The target is a four helix bundle protein from the Microgenomates group.

Target sequence: MTIYHKKLASGDWKQLSFLEQMAHIGSEVIRAVNWKERNKAIADKALERALELIDLTRNTDRTVSQLRELCRVRELLIDFYFGFGNYISSKEEWEKYFYQVTYAAQLKRQK

Starting minibinder: GLSLEELRELDRATKEEAREFRRRLNAAESEKDELRVLKEFASRMQRRFSKNPERRRRFERLFEKFKKYIDDGDPAGAYALFNIMELRVEDLLQ

Backbone model:
């Protein structure tokens, strides 16, 4: 896996809120899913970026709940991308998942 | 301020618009097409915010980041900010 976000790995990523971090992860996952059957090169690149962002986010100071969510996203993504289909099997399910996760992150940020 | 009925109608209309842009974004045939759709959304949001300065101020920093991702040719980054802006439609009504 290559590091596509070298500038973010140098420190900028840690300055983003968890909501923004999850939104960026979700963007790359949904794009990987959307392109998987249409353009393998774009899908593979989005998958690699998604995995990189997940790993960067896990390496920051996270709550147990946030770490659990990040590990779950990684597991679901690998299951889907390699065609096992045990958990999530459609683009619509991925969109629903990330809507719920980012919505929860927004509520936690609001006072 | 707006009445409760006016707020509900604005919320429904804004959600319908975001849903349409999401459909167009997901149906894009290339990353260039993704950026075109996102740029269209940016233009529409800018016109909407010009009519309501208080709401523009609440979204200004997020919206500038969104436009920067578009200008840099980064559809993944722009899409991430689009998703956050969709979640914050309620803030536009307050």
């Amino acid at each position: 896996m290559t590091i596509y976000h070298k500038k973010l790995a140098s420190g900028d990523w840690k300055q983003l809120s968890f909501l923004e971090q999850m939104a960026h992860i979700g963007s790359e996952v949904i794009r990987a899913v959307n392109w998987k059957e249409r353009n393998k090169a774009i899908a593979d690149k989005a998958l690699e970026r998604a995995l990189e962002l997940i790993d960067l986010t896990r390496n920051t100071d996270r709550t147990v709940s946030q770490l659990r969510e990040l590990c779950r996203v990684r597991e679901l993504l690998i299951d889907f991308y390699f065609g096992f289909g045990n958990y999530i099997s459609s683009k619509e399910e991925w969109e629903k998942y990330f809507y719920q996760v980012t919505y929860a992150a927004q509520l936690k940020r609001q006072k | 301020g707006l009445s409760l009925e006016e707020l509900r109608e604005l919320d429904r209309a804004t959600k319908e618009e975001a849903r349409e842009f999401r459909r167009r974004l997901n149906a894009a045939e290339s990353e260039k097409d993704e950026l075109r759709v996102l740029k269209e959304f940016a233009s529409r949001m800018q016109r909407r915010f010009s009519k309501n300065p208080e709401r523009r101020r609440r979204f200004e920093r997020l919206f500038e980041k969104f436009k920067k991702y578009i200008d840099d040719g980064d559809p993944a980054g722009a899409y991430a900010l689009f998703n956050i802006m969709e979640l914050r439609v309620e803030d536009l009504l307050q």

Every structure and outcome here comes from computational prediction, and nothing has been measured in an assay.

The first variant combines Asn26→Tyr in binder helix 1 with Leu87→Tyr in helix 4. Asn26 hydrogen-bonds to the target's Glu95, and Leu87 rests against its Tyr99, Thr102 and Tyr103. The takeaway: predicted binding holds about steady. Tyr26 keeps the bond and adds target contacts, including Ile30, Asn34 and Lys91, while Tyr87 loses Tyr103. Gains and losses may cancel, and neither change is kept.

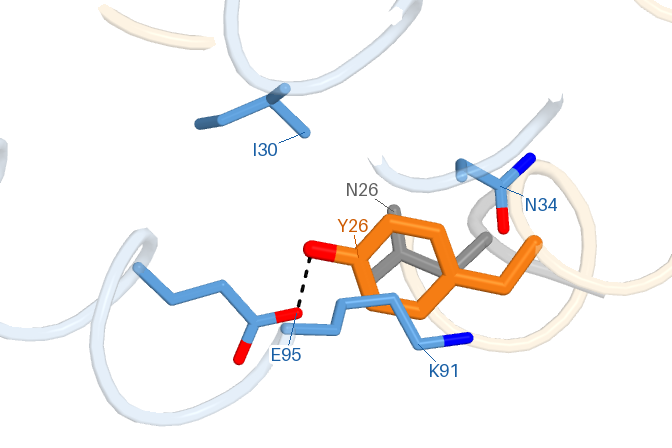
Asn26→Tyr near the target's Ile30, Asn34, Lys91 and Glu95, with the old side chain gray, the new one orange and target residues blue. Dashes in these pictures mark polar contacts in a single prediction; the description keeps to bonds found in a majority of the models.

Next come Ala27→Glu, in a helix 1 residue that grazes the target's Arg38, and Leu87→Ala, beside target Tyr99, Thr102 and Tyr103. With both in place, the binder is predicted to bind better. Glu27 makes a backbone hydrogen bond to Arg38, and Ala87 still reaches Tyr99 and Thr102. Either an acid near arginine or a closer fit at 87 could be responsible. This becomes the parent, the design that further changes build on.

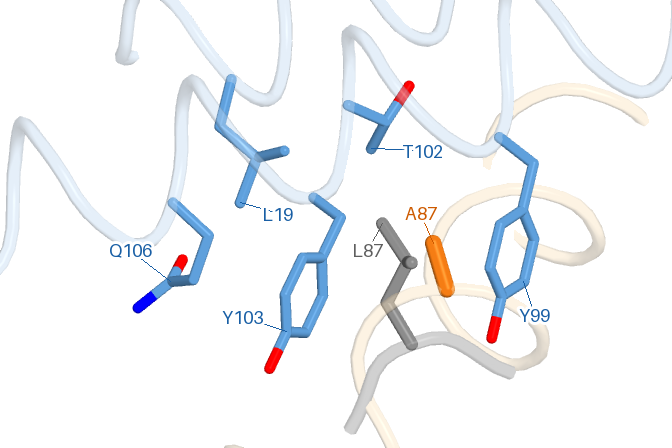
Leu87→Ala with the target's Tyr99, Thr102 and Tyr103.

Asn26→Phe alters a residue touching the target's Arg38, Lys91 and Glu95, while Ala87→Arg alters the contact with its Tyr99 and Thr102. Predicted affinity afterward: sharply reduced. The binder cannot be placed reliably, so the parent stays. Lost side-chain hydrogen bonding at 26 or a bulky charge at 87 might be to blame.

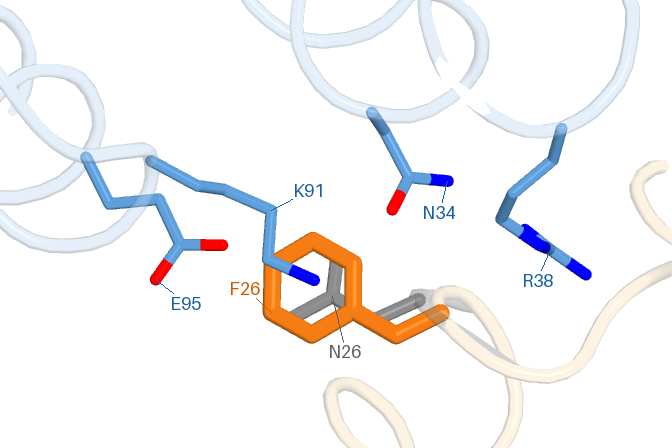
Asn26→Phe, laid onto the parent's pose, near target Asn34, Arg38, Lys91 and Glu95.

Arg22→Lys in helix 1 is paired with Arg88→Gln in helix 4. Arg22 lies against target Glu95, and Arg88 hydrogen-bonds to target Gln106 but sits near the like-charged Arg109. The pair enhances predicted affinity and is carried forward. Lys22 only brushes the target's Tyr99, while Gln88 stays against Gln106. Relieving charge repulsion is a plausible reason, though the changes are not tested separately.

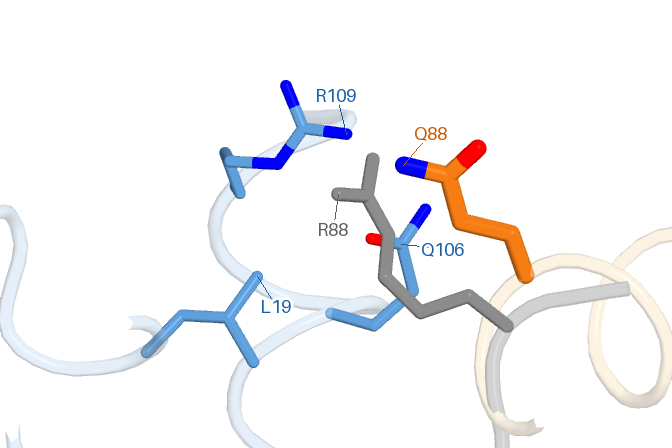
Arg88→Gln beside the target's Gln106 and Arg109.

Ala80→Tyr enlarges a helix 4 residue facing the target's Ala23 and His24. With this change, the complex is expected to form more readily. Tyr80 touches the same residues, and the binder's Tyr69 gains a hydrogen bond to His24. The ring probably covers this patch more fully than a methyl group can, and it joins the parent.

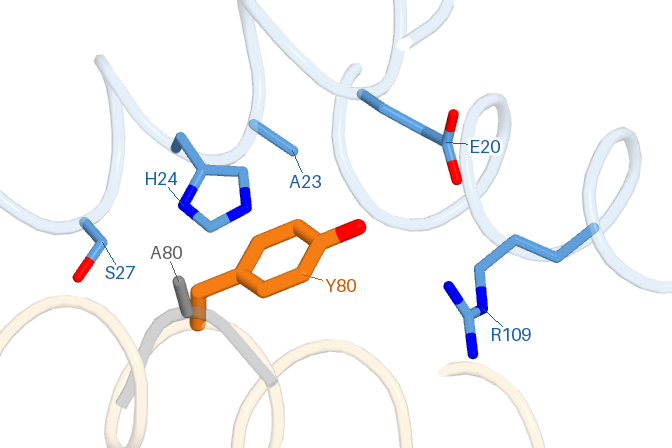
Ala80→Tyr with the target's Ala23, His24 and Ser27.

Ile84→Leu changes a helix 4 residue nestled against target Thr102, Gln106 and Arg109. It comes with Gln94→Leu at the binder's tail, which skims target Tyr103. Against the parent, this variant ranks far lower for predicted binding and is dropped. Leu84 loses Arg109, Leu94 finds no lasting partner, and binder Tyr69 leaves His24. Isoleucine's branching may suit the site better, but the tail change could also contribute.

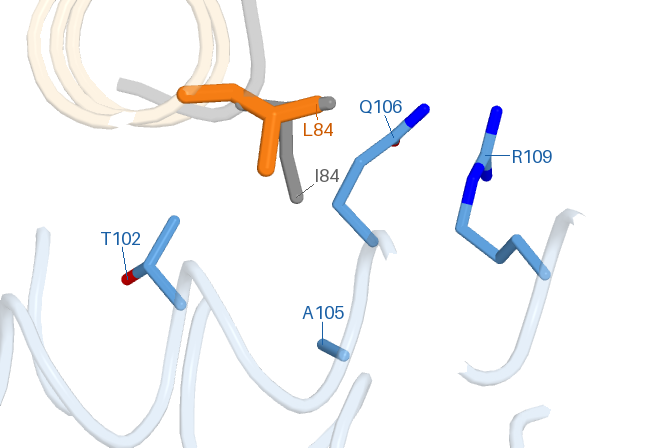
Ile84→Leu among the target's Thr102, Ala105, Gln106 and Arg109.

Lys65→Glu reverses a charge in helix 3, where the lysine sits close to the target's Arg109. Here the takeaway is that predicted binding improves. Glu65 forms a salt bridge with Arg109, and turning repulsion into attraction apparently outweighs the loss of binder Tyr69's contacts with His24. The parent now carries Glu65.

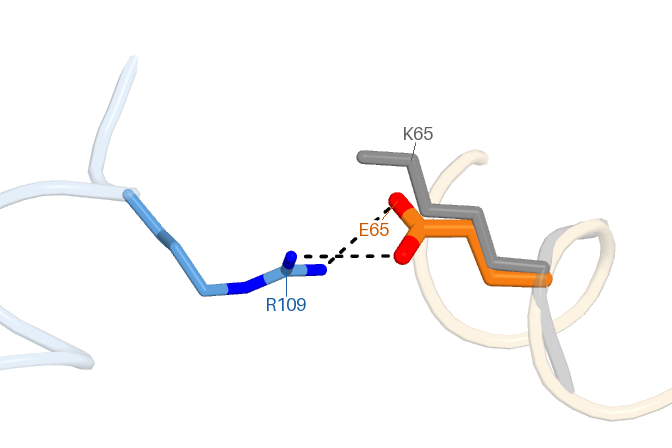
Lys65→Glu beside the target's Arg109.

Gly73→Ala adds a methyl group in a binder loop with no consistent target contact. The binder plausibly binds about the same, according to the prediction. Ala73 just grazes the target's Ile3, probably too lightly to matter, and is not kept.

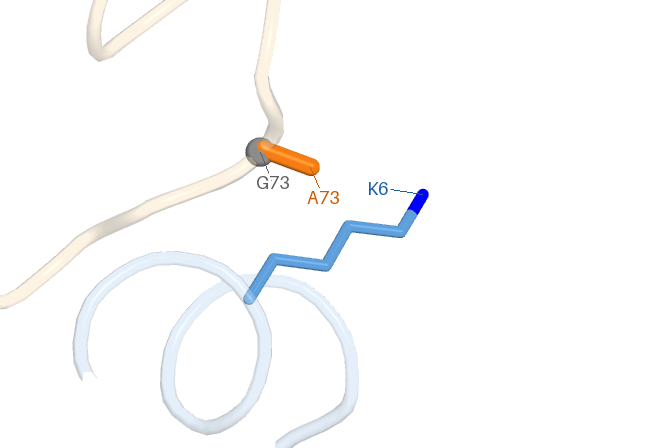
Gly73→Ala with the target's Lys6.

Glu29→Gln changes a loop residue that brushes target Trp35 and Asn39, and Leu81→Trp a helix 4 residue that brushes target Arg109. Modelled affinity after these changes: reduced. Gln29 keeps its faint contacts, but Trp81 presses against Arg109 and the Glu65 salt bridge disappears. The large ring may disrupt that pairing. The parent stands.

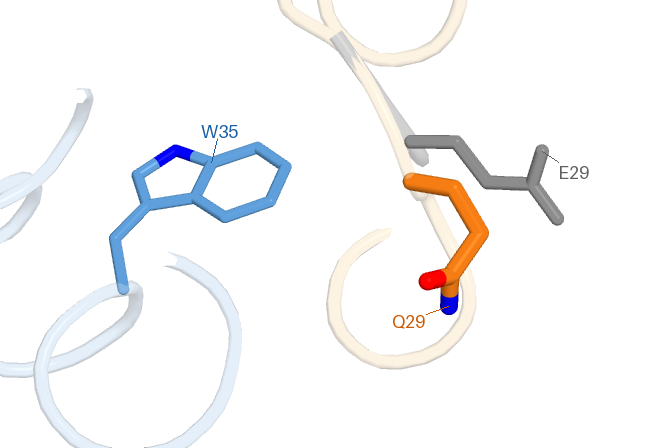
Glu29→Gln near the target's Trp35.

Arg48→Leu, in helix 2 and without a regular target partner, accompanies Ala76→Ser in helix 4. Ala76 tucks against the target's Glu28 and Arg31, with a backbone hydrogen bond to Ser27. The substitutions reduce predicted affinity and are discarded. Ser76 instead hydrogen-bonds to target Glu28, Arg31 and Arg49. Those bonds may not repay the cost of burying a hydroxyl, or Leu48, still without a partner, may unsettle the binder itself.

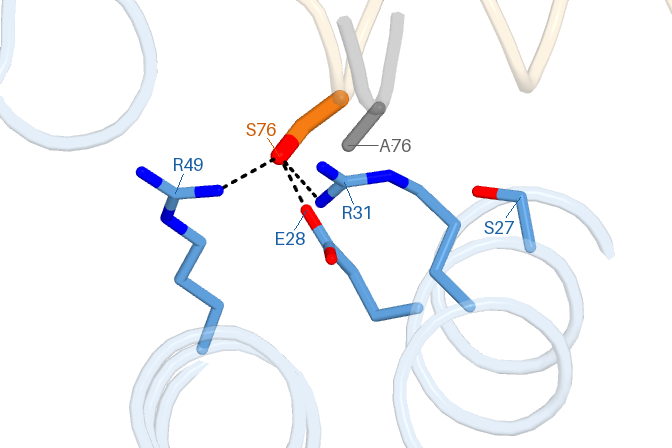
Ala76→Ser among the target's Ser27, Glu28, Arg31 and Arg49.

Gly73→Met revisits the loop site that lacks a stable contact, alongside Glu90→Lys in helix 4, at the edge of target Tyr99. The complex is expected to form about as readily. Met73 skims target Ile3 and Lys90 skims Tyr99, suggesting that both positions are peripheral. Neither change is adopted.

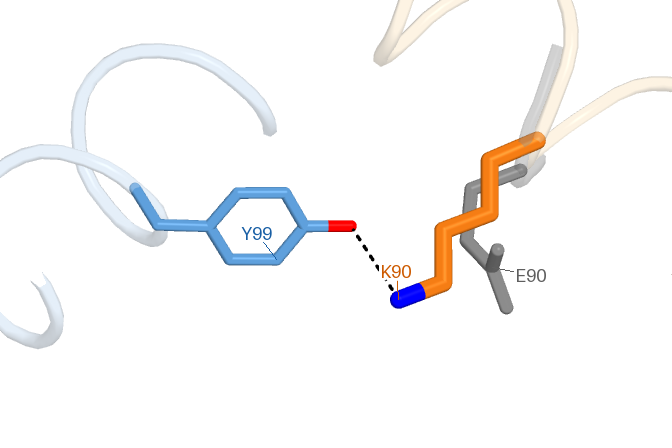
Glu90→Lys near the target's Tyr99.

Ser30→Ile and Glu31→Gln sit where a loop enters helix 2. Ser30 lightly touches target Trp35 and Ile42, while Glu31 leans on Ile42 and forms a salt bridge with Arg31. Compared with the parent, the variant ranks far lower for predicted binding and is set aside. No dependable binding pose emerges. Removing the charge that pairs with Arg31 is a likely cause, though Ile30 could also disturb the start of the helix.

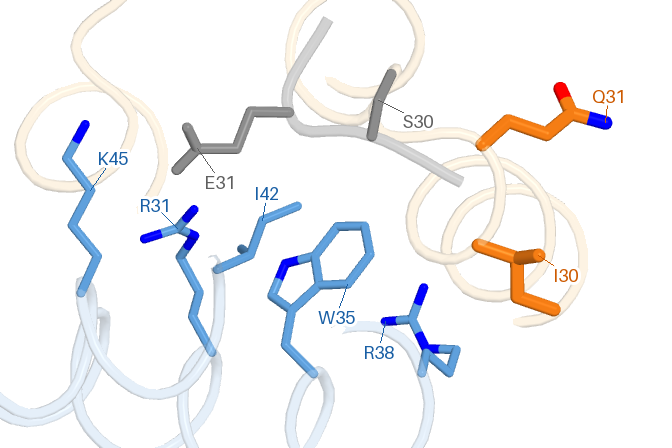
Ser30→Ile and Glu31→Gln, laid onto the parent's pose, near target Arg31, Trp35 and Ile42.

Asp91→His replaces a helix 4 residue that hydrogen-bonds to the target's Tyr103 and Gln110. The takeaway: modelled binding stays about level. His91 keeps the Tyr103 bond and trades Gln110 for contact with Leu107, apparently an even exchange. The parent retains Asp91.

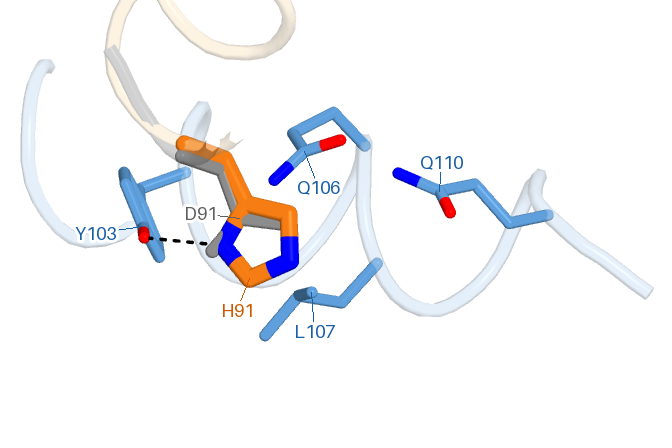
Asp91→His with the target's Tyr103, Leu107 and Gln110.

Ala28→Gly trims a loop residue resting on target Trp35, and Tyr79→His shrinks a helix 4 residue spanning target Ser27, Ile30 and Arg31. With these in place, the binder is predicted to bind far worse. The pose shifts: Gly28 keeps its backbone bond to Arg38 but loses Trp35, and His79 hardly reaches Arg31. Both changes remove nonpolar surface, which probably loosens the fit, and neither is kept.

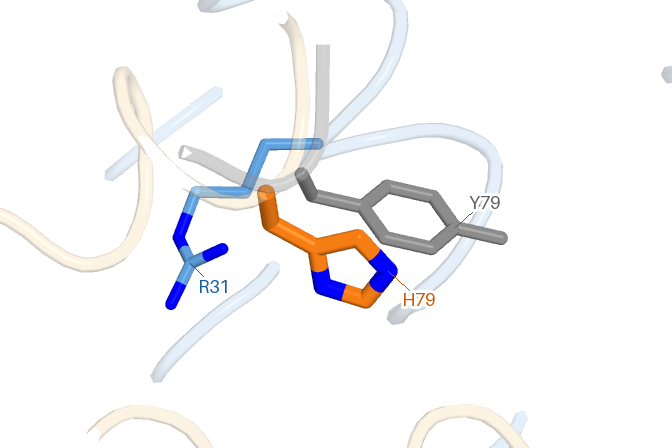
Tyr79→His near target Arg31, with the parent laid onto the new pose.

Ile84→Met and Gln88→His both lie in helix 4. Ile84 contacts the target's Thr102, Ala105, Gln106 and Arg109, and Gln88 meets Gln106. Predicted affinity with the pair: reduced, so the parent stays. Met84 keeps the same partners and His88 hydrogen-bonds to Gln106 and Gln110, while binder Ala76 slips off Arg31. The contacts offer no clear explanation.

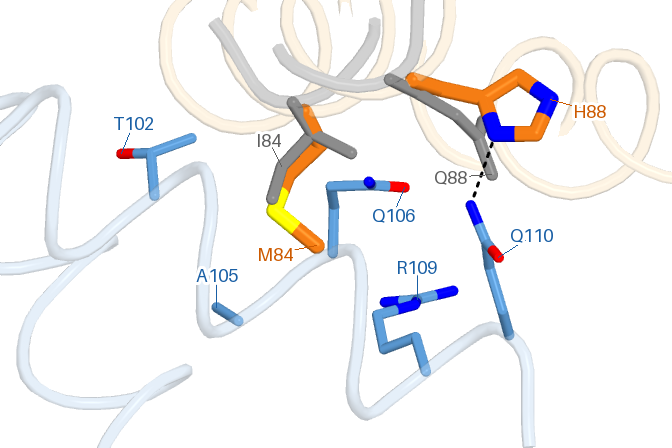
Ile84→Met and Gln88→His near target Thr102, Gln106, Arg109 and Gln110.

Glu65→Lys changes the salt-bridge partner of target Arg109. Tyr80→Phe alters the ring on target Ala23 and His24, at a residue that also has a backbone hydrogen bond to Ser27. These substitutions greatly reduce predicted affinity and are left behind. Lys65 again faces a like charge, and Phe80 keeps its ring contacts but loses the Ser27 bond. The charge reversal probably explains part of the drop, given the earlier single change at 65, and the hydroxyl's share is uncertain.

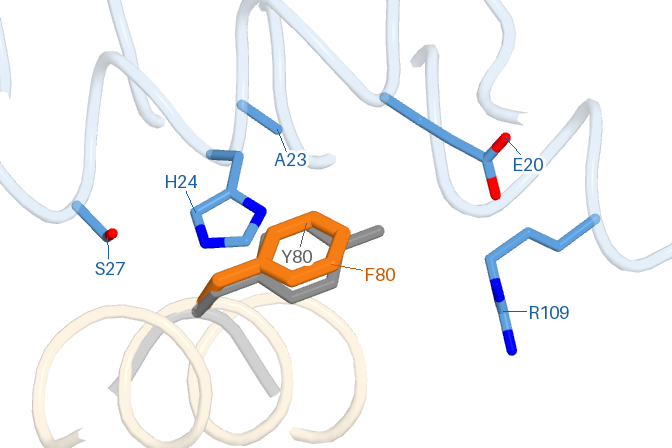
Tyr80→Phe with the target's Ala23, His24 and Ser27.

Asp72→Glu lengthens a helix 3 residue with no persistent target contact. The complex should form about as readily, by prediction. Glu72 finds no partner either, which likely explains the result, and the parent is unchanged.

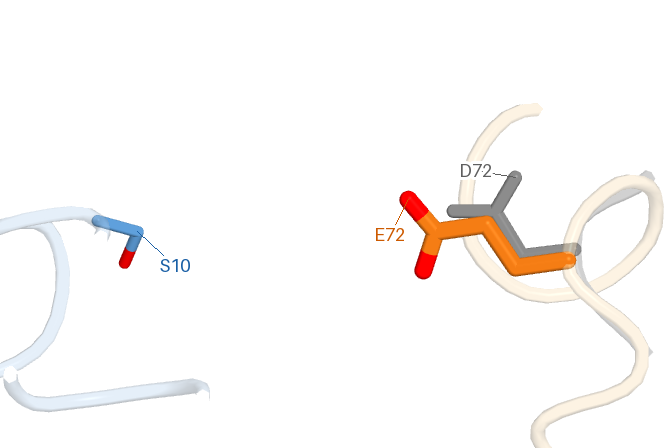
Asp72→Glu with the target's Ser10.

The best design carries Arg22→Lys, Ala27→Glu, Lys65→Glu, Ala80→Tyr, Leu87→Ala and Arg88→Gln. It is predicted to bind far better than the start, with a confidently modelled interface.

Final sequence: GLSLEELRELDRATKEEAREFKRRLNEAESEKDELRVLKEFASRMQRRFSKNPERRRRFERLFEEFKKYIDDGDPAGAYYLFNIMEAQVEDLLQ

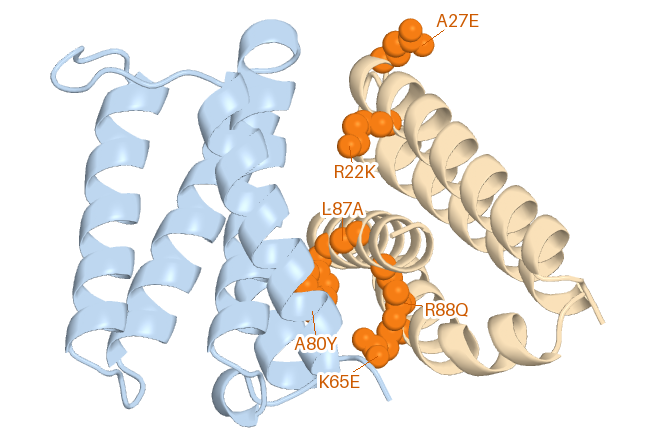
The final complex, with the target pale blue, the binder pale orange and side chains that differ from the start as orange spheres.

For this target, the predictions favor acids facing its arginines: binder Glu31 and Glu34 at Arg31, and Glu65 at Arg109. Binder helix 4 supplies most of the close fit, with a small Ala76 against target Glu28 and Arg31, Tyr79 across Ser27, Ile30 and Arg31, and Tyr80 over Ala23 and His24. Further along, they favor a branched Ile84 and a small Ala87 by target Thr102, a neutral Gln88 at Gln106, and a hydrogen-bonding residue at 91 for Tyr103. Binder Asn26 and Ala28 hold the patch around target Asn34, Trp35 and Arg38, while positions 72, 73 and 90 seem to offer little.

The predictions argue against positive charge near target Arg109, bulk that disturbs its salt bridge, neutralizing binder Glu31, and shrinking binder Ala28 or Tyr79. The evidence is clearest for Glu65 and Tyr80, each introduced alone, and most of the other preferences rest on paired changes or modelled contacts.